# Side-chain changes in a minibinder against a DUF1330 protein

The target is a DUF1330 domain-containing protein from Gammaproteobacteria.

Target sequence: MSAYVIVEITDKDDAAKNRYAQAAGPIVEGFGGKFVARGPVTVLHGAGALERGLVIEFTDREAALTWYHSPEYQALIEIRNIAFDSRFVLIG

Starting minibinder: NDDDDDEERRRKYDRIYALVLRTKRLLKKNPDKKSQNRFKGAALIFFFSFEDEEFEEIFDALIEQINSAESAEELLEIAKELLKVMEEFKKQ

Co-folded model of the target and the binder:
């Protein structure tokens, strides 16, 4: 069934954030991902959460891993690290 | 250290050039929306990974064209110009 990439981020640099978002959107869609949720993080229990979250839905785990390890997305990580502190996990 | 940075920048350029070329080839072979999005992402990665005052105006123009393109055919025409600009950029 579907797999989900759960992302938590805290912004660091506005220019890098805008650049990342412009490229990241097409790349996610290019690998069949769909943004299905986003918003501020509210901690119900536990520690270590970042400030904002989003959820990307993929058809299955293999599709999500193919996207994440793609040359396109991997090339974007340098910009991502300037733009955000971030945590990416895969459920599915 | 300056020599190491120049070599790393050149390797980064070569990786991104290969990515643009590969995604252009994919788009030509299969002109669907996913392939269009992968090419758009690769092209934007180039512009956002390299800064140069001499090329700023042409980079901005190509970014606008890529974001405005409505078809694979438009993107493939832009790809021809993008690759020419990348070759000129490399000569620096």
């Amino acid at each position: 069934m579907s797999a989900y990439v759960i992302v938590e981020i805290t912004d660091k640099d506005d220019a890098a954030k805008n650049r990342y978002a412009q490229a990241a959107g097409p790349i996610v869609e290019g690998f069949g991902g769909k943004f299905v949720a986003r918003g501020p993080v509210t901690v119900l229990h536990g520690a270590g959460a970042l400030e904002r979250g989003l959820v990307i839905e993929f058809t299955d785990r293999e599709a999500a891993l193919t996207w994440y390890h793609s040359p396109e997305y991997q090339a974007l990580i340098e910009i991502r690290n300037i733009a955000f502190d971030s945590r990416f996990v895969l459920i599915g | 250290n300056d020599d190491d940075d120049d070599e790393e920048r050149r390797r980064k350029y070569d990786r991104i050039y290969a990515l643009v070329l590969r995604t252009k080839r994919l788009l030509k072979k299969n002109p669907d929306k996913k392939s269009q999005n992968r090419f758009k992402g690769a092209a934007l990665i180039f512009f956002f990974s390299f800064e140069d005052e001499e090329f700023e105006e042409i980079f901005d123009a190509l970014i606008e064209q890529i974001n405005s393109a409505e078809s694979a055919e438009e993107l493939l025409e832009i790809a021809k110009e993008l690759l020419k600009v990348m070759e000129e950029f490399k000569k620096q």

Every structure here is computed, and every gain, loss or neutral effect is an estimate rather than a measurement.

Mutant 1. The binder takes p.Thr23Arg, p.Gly41Gln and p.Phe48Tyr; the predicted verdict is strongly detrimental. In the starting design, Thr23 on helix 1 rests against target Glu72, while on helix 2 Gly41 grazes target Ala23, Pro26 and Ile27, and Phe48 lies against target Arg19 and Gln22. The mutant has no reliable pose. All three side chains grow, so crowding is plausible. The starting design remains the incumbent.

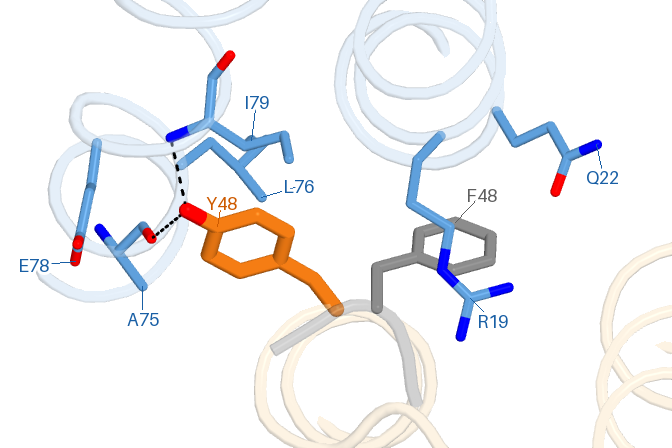
The p.Phe48Tyr change near target Arg19, Gln22 and Ile79, with the old side chain gray, the new one orange and target residues blue. Each close-up shows one of several predicted models, with close polar atoms joined by dashes; only those that persist from model to model count as bonds in the text.

Mutant 2. With p.Ala18Pro, p.Leu19Ile and p.Ile45Thr, predicted recognition of the target is better. On helix 1, position 18 makes no lasting contact either way, and Ile19 inherits leucine's place against target Pro71 and Glu72. On helix 2, the smaller Thr45 keeps target Ala75 and Leu76 but releases Glu72, perhaps sparing that carboxylate a greasy neighbor. Binder Asn67, on helix 3, gains a hydrogen bond to target Gln22. The credit cannot be divided, and all three changes enter the incumbent.

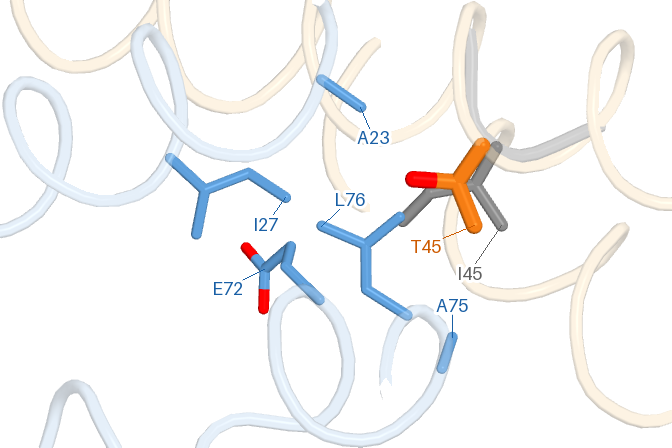
The p.Ile45Thr change beside target Glu72, Ala75 and Leu76.

Mutant 3. For this binder, combining p.Lys34Gln, p.Thr45Phe and p.Phe48Asp is predicted to hinder binding severely. Gln34, on helix 2, still meets target Gly30. Phe45 extends its reach to target Ala23 and Ile79, and Asp48 hydrogen-bonds with target Arg19 and Gln22. However, binder Lys12 loses its salt bridge to target Glu78, Leu44 leaves target Ala23, and the Asn67 hydrogen bond disappears. The local gains seem to come at the expense of the wider fit.

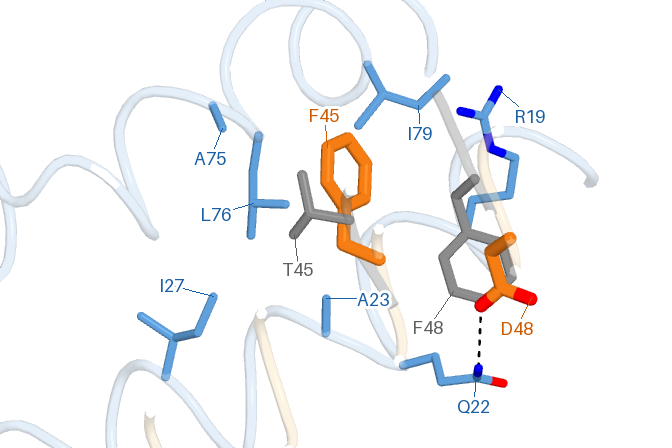
The p.Thr45Phe and p.Phe48Asp changes among target Arg19, Gln22, Ala23, Leu76 and Ile79.

Mutant 4. The verdict on p.Arg38Ala, p.Leu44Gln and p.Phe48Leu, as modelled, is highly detrimental. In the incumbent, Arg38 lies along target Gly30 and Phe31 and pairs its charge with target Glu72, while Leu44 covers target Gln22 and Ala23. Alanine can do neither of arginine's jobs, glutamine is polar, and leucine lacks the ring of Phe48. Altering three helix 2 contacts together leaves no dependable pose.

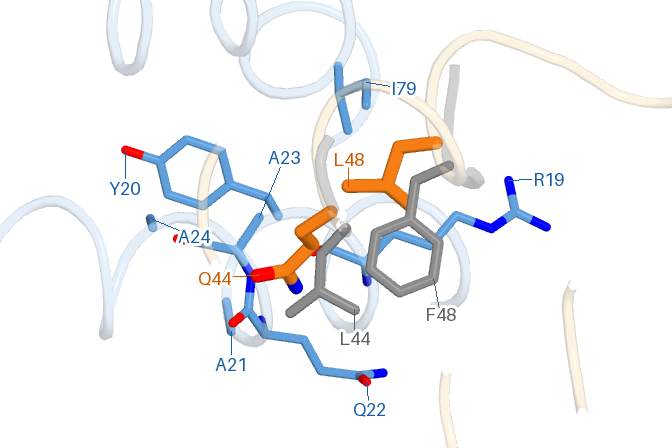
The p.Phe48Leu and p.Leu44Gln changes, laid onto the incumbent's pose, near target Arg19, Gln22 and Ala23.

Mutant 5. In the mutant with p.Arg22Met, p.Asn37Ser and p.Leu44Arg, computed recognition is much poorer. Position 22, on helix 1, trades a glancing contact with target Pro71 for one with Glu72. Ser37, on helix 2, keeps target Pro26 and adds Glu29. Arg44 retains leucine's partners and bonds to the backbone of target Gln22, but binder Asn67 loses its bond to that residue. A charged group may sit badly in this partly nonpolar spot.

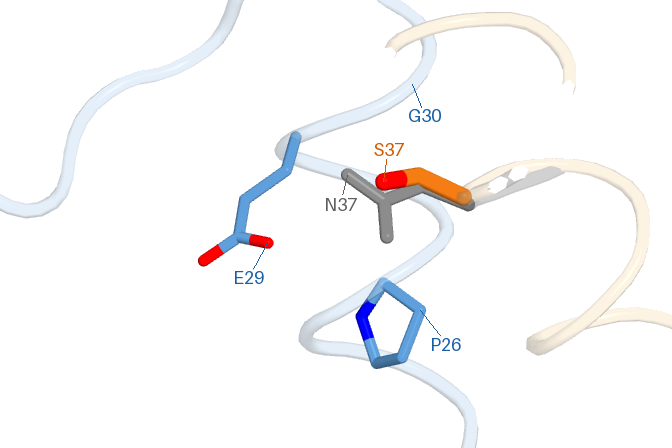
The p.Asn37Ser change facing target Pro26, Glu29 and Gly30.

Mutant 6. Together, p.Lys34Val, p.Asn37Phe and p.Glu51Asp are expected to hinder binding greatly. The incumbent sets Lys34 against target Gly30 and Asn37 against target Pro26, and its loop residue Glu51 forms a salt bridge with target Arg19. The mutant cannot be placed with confidence. A ring at 37 may be too bulky, and valine is a poor helix former, but neither explanation is tested alone.

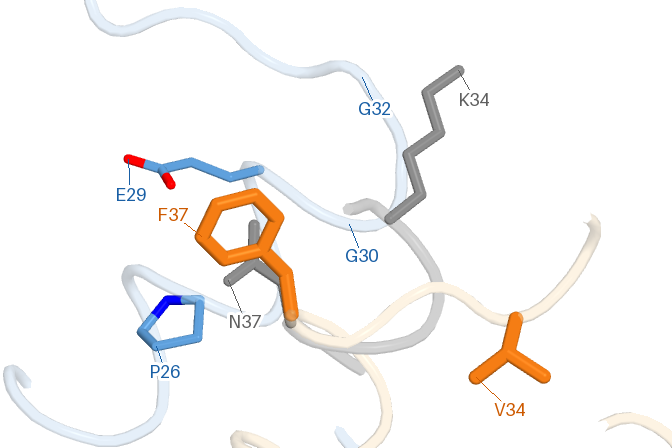
The p.Asn37Phe and p.Lys34Val changes near target Pro26, Glu29 and Gly30.

Mutant 7. Next come p.Lys34Tyr, p.Arg38His and p.Gly41Ala; the computed verdict is strongly detrimental. No trustworthy pose emerges to show how Tyr34 would meet target Gly30. Histidine is shorter than arginine and mostly uncharged, making it a weak substitute opposite target Glu72. Even a methyl group at 41 might intrude where glycine skims target Ala23, Pro26 and Ile27.

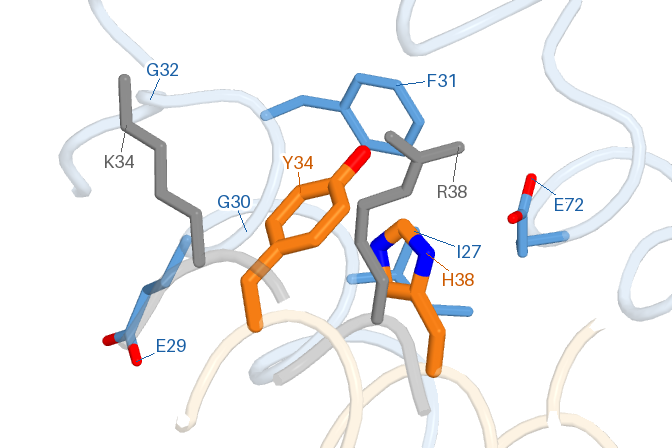
The p.Arg38His and p.Lys34Tyr changes around target Gly30, Phe31 and Glu72.

Mutant 8. With p.Lys12Glu, p.Arg22Ala and p.Phe48Val, modelled recognition is far poorer. Reversing the charge at 12, on helix 1, removes the salt bridge to target Glu78, and Ala22 falls short of the target. Val48 keeps target Arg19, adding a backbone hydrogen bond, and exchanges Gln22 for Leu76 and Ile79. Binder Glu51 also leans on Arg19, but Thr23, Asn37 and Thr45 lose target Glu72, Pro26 and Ala75 respectively, suggesting that the whole binder shifts.

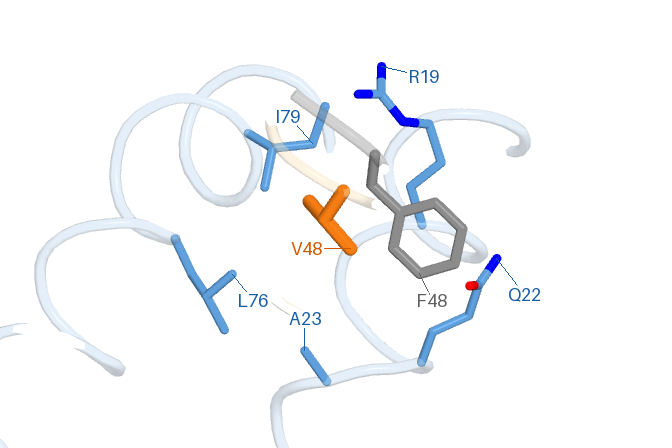
The p.Phe48Val change among target Arg19, Gln22, Leu76 and Ile79.

Mutant 9. For this binder, p.Lys12Met, p.Lys34Met and p.Asn37Ala are predicted to hinder binding. Uncharged Met12 only brushes target Glu78. Met34 adds target Phe31 to Gly30, and Ala37 adds target Glu29 to Pro26, while binder Leu44 slips off target Gln22. The extra packing apparently fails to repay the lost contacts.

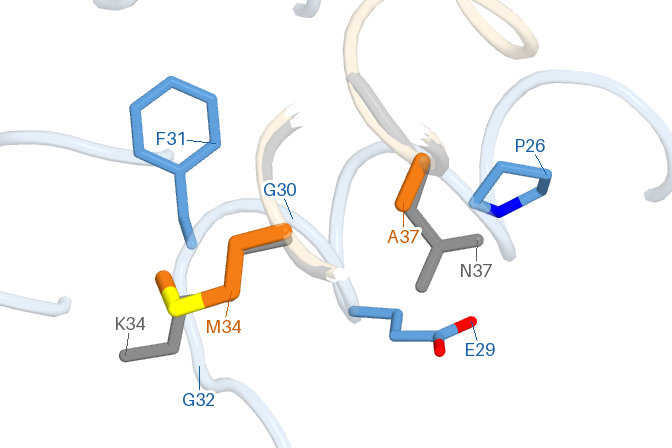
The p.Asn37Ala and p.Lys34Met changes along target Pro26, Glu29, Gly30 and Phe31.

Mutant 10. The predicted verdict on p.Lys12Glu, p.Arg38Met and p.Phe48His is severely detrimental. Both positive partners of target Glu78 and Glu72 are gone, and a smaller, more polar ring replaces Phe48. Methionine can imitate arginine's hydrocarbon stem but not its charged tip, which may help explain why no convincing pose is found.

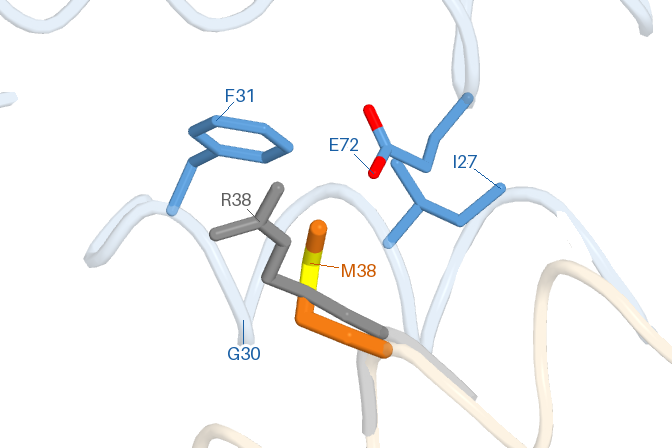
The p.Arg38Met change beside target Gly30, Phe31 and Glu72.

Mutant 11. In the mutant carrying p.Thr23Asn, p.Leu44Glu and p.Phe48His, expected recognition is much poorer. The binder again has no settled position. Asn23 lacks the methyl group threonine offers target Glu72, and the two helix 2 changes make the cover over target Arg19, Gln22 and Ala23 more polar. Burying a glutamate there is probably costly.

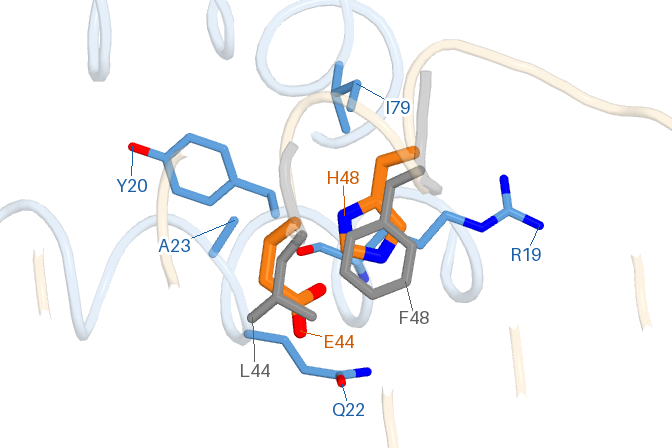
The p.Phe48His and p.Leu44Glu changes, overlaid on the incumbent's pose, near target Arg19, Gln22 and Ala23.

Mutant 12. The set p.Arg22Ser, p.Lys40Arg and p.Phe48Ala hinders binding in the prediction. Ser22 loses the faint contact with target Pro71, whereas Arg40, on helix 2, settles against target Pro26, which lysine only grazed. Ala48 holds target Arg19 but not Gln22. The binder's Lys12 salt bridge and Asn67 hydrogen bond also vanish, so the ring may help position its neighbors.

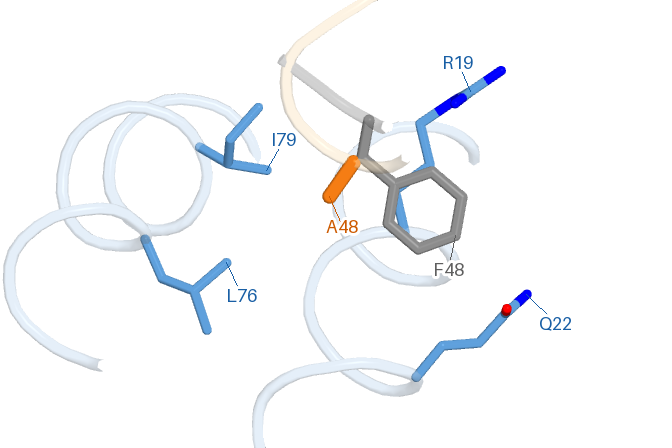
The p.Phe48Ala change facing target Arg19, Gln22, Leu76 and Ile79.

Mutant 13. For p.Glu51Pro, p.Ala61Arg and p.Ile66Val, the computed verdict is inconsequential. Positions 61 and 66, on helix 3, have no stable target contact before or after. Pro51 gives up the salt bridge to target Arg19 at no evident net cost, perhaps because a loop's ion pair competes with water. The incumbent stays.

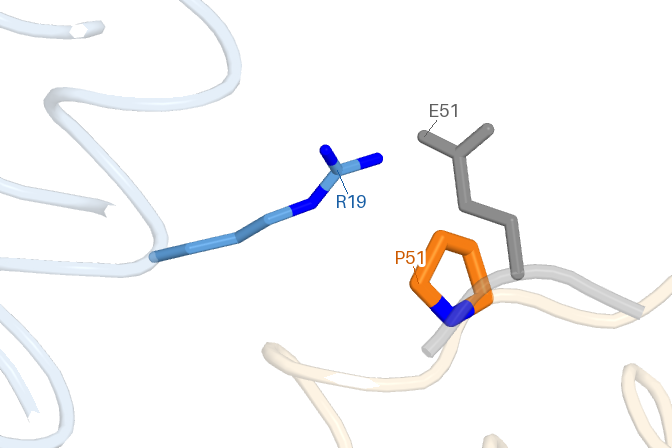
The p.Glu51Pro change near target Arg19.

Mutant 14. With p.Lys34Leu, p.Asn37Gly and p.Asp52Met, predicted recognition is better. Leu34 gives target Gly30 a nonpolar partner in place of a flexible, charged one. Gly37 only skims target Pro26, Ile27 and Gly30, and binder Lys40 now rests on Pro26, suggesting that removing a side chain lets the helices nestle closer. Position 52, in the loop, stays clear of the target. No change is isolated, and all three join the incumbent.

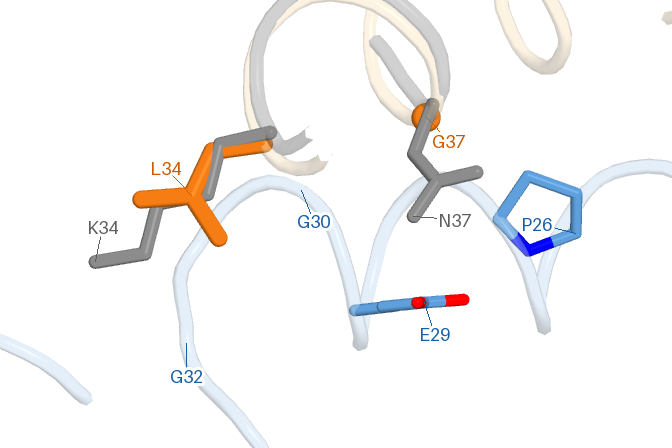
The p.Asn37Gly and p.Lys34Leu changes opposite target Pro26, Glu29 and Gly30.

Mutant 15. For this binder, p.Thr23Ile, p.Leu34Met and p.Asn67Ser are expected to hinder binding sharply. Ile23 still meets target Glu72, though without a hydroxyl, and Met34 reaches target Phe31 as well as Gly30. The shorter Ser67 no longer hydrogen-bonds to target Gln22. That loss may contribute, but the contacts hardly account for so large a drop.

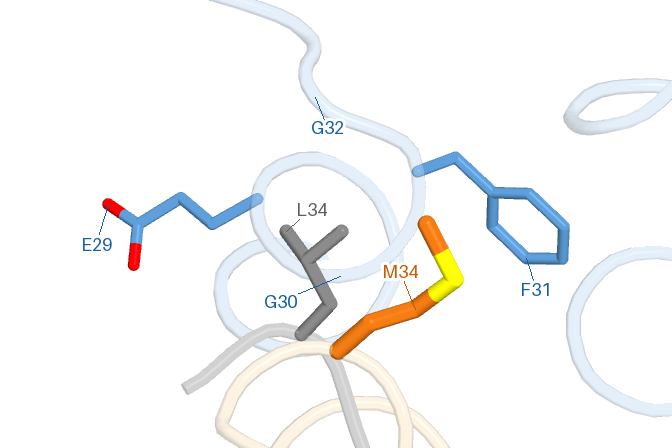
The p.Leu34Met change beside target Gly30 and Phe31.

Mutant 16. The modelled verdict on p.Arg22Leu, p.Lys33His and p.Arg38Met is highly detrimental. No credible pose remains. In the incumbent, Arg22 scarcely reaches target Pro71 and Lys33, on helix 2, has no steady partner. Suspicion therefore falls on losing Arg38 and its bridge to target Glu72, although all three changes remove positive charge.

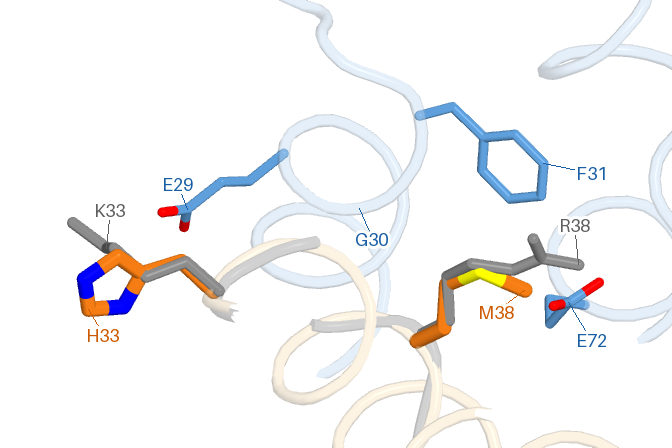
The p.Arg38Met and p.Lys33His changes, placed on the incumbent's pose, near target Gly30, Phe31 and Glu72.

Mutant 17. In the mutant with p.Ile19Met, p.Phe48Leu and p.Asn67Leu, computed recognition is far poorer. Met19 preserves the contacts with target Pro71 and Glu72, and Leu48 keeps target Arg19, adding a backbone hydrogen bond. Target Gln22, however, loses the packing of binder positions 44 and 48, and Leu67 cannot hydrogen-bond to it. This points to Gln22 as an anchor.

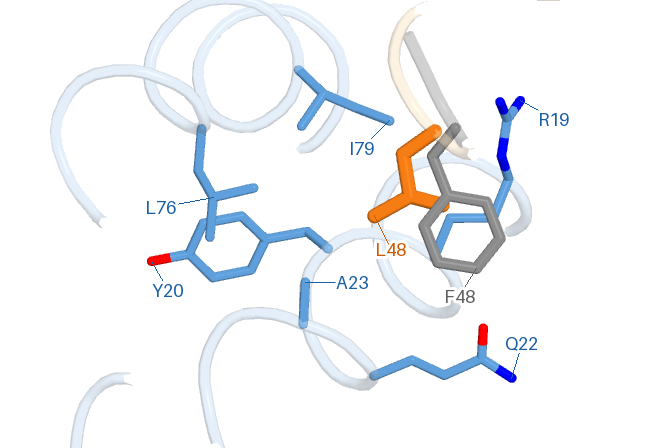
The p.Phe48Leu change near target Arg19, Gln22 and Ala23.

Mutant 18. Together, p.Arg22Gln, p.Leu34Phe and p.Glu51Asp are predicted to be roughly binding-neutral. Gln22 of the binder drops a marginal contact with target Pro71, Phe34 spreads from target Gly30 to Gly32, and the shorter Asp51 no longer bridges to target Arg19. These positions look tolerant, though gains and losses could be cancelling. The incumbent is kept.

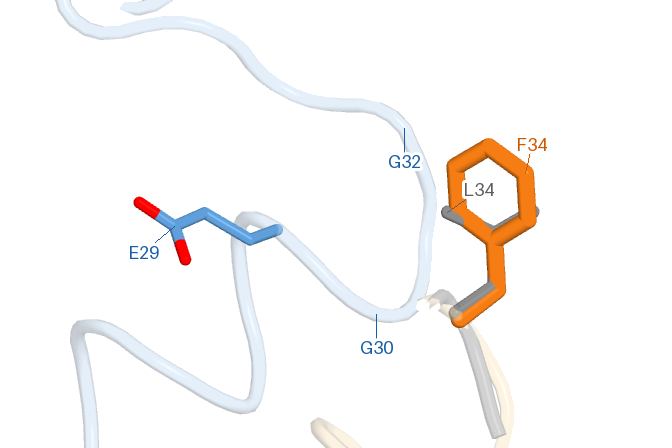
The p.Leu34Phe change over target Gly30 and Gly32.

Mutant 19. The binder takes p.Ile19Thr, p.Thr23Asn and p.Lys33Pro; the predicted verdict is detrimental. Thr19 keeps target Pro71 but leaves Glu72, and position 33 remains out of contact. Target Glu72 gains a hydrogen bond from binder Asn23 and a salt bridge from Arg22, but loses its bridge to Arg38. The new partners may be a poor exchange, and proline could also disturb helix 2.

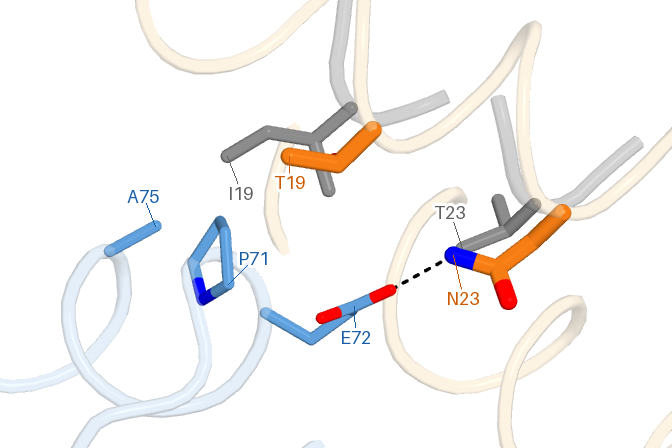
The p.Ile19Thr and p.Thr23Asn changes beside target Pro71, Glu72 and Ala75.

The best design is mutant 14, which carries p.Ala18Pro, p.Leu19Ile, p.Lys34Leu, p.Asn37Gly, p.Ile45Thr and p.Asp52Met. It is predicted to bind far better than the starting design, with a confidently modelled interface.

Final minibinder: NDDDDDEERRRKYDRIYPIVLRTKRLLKKNPDKLSQGRFKGAALTFFFSFEMEEFEEIFDALIEQINSAESAEELLEIAKELLKVMEEFKKQ

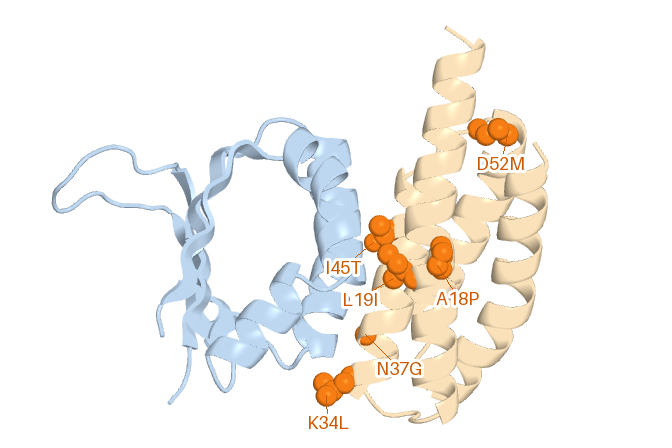
The final complex, with the target pale blue, the binder pale orange and side chains that differ from the start as orange spheres.

What does this target want? Since changes always come in threes, each preference is an inference. On binder helix 2, the predictions favor Arg38, spanning target Gly30 and Phe31 and pairing with Glu72; every mutant replacing it loses a reliable pose. They favor nonpolar Leu44 and aromatic Phe48 over target Arg19, Gln22 and Ala23, supported by a hydrogen bond from binder Asn67 to Gln22. Glycine at binder positions 37 and 41 appears to leave room for target Pro26 and Ile27, with binder Lys40 alongside. Compact Thr45 suits target Ala75 and Leu76, and leucine at 34, or possibly phenylalanine, suits target Gly30.

On helix 1, the predictions favor a positive Lys12 opposite target Glu78, which also has the like-charged binder Glu8 nearby, with branched Ile19 against target Pro71 and Glu72 and Thr23 beside Glu72. Binder Arg22 and the Glu51 salt bridge look dispensable. The predictions disfavor bulk at 37, 41 or 45, polar or charged replacements at 44, any of the tested substitutes for Phe48, and new contacts gained by giving up the binder's hold on target Gln22, Glu72 or Glu78.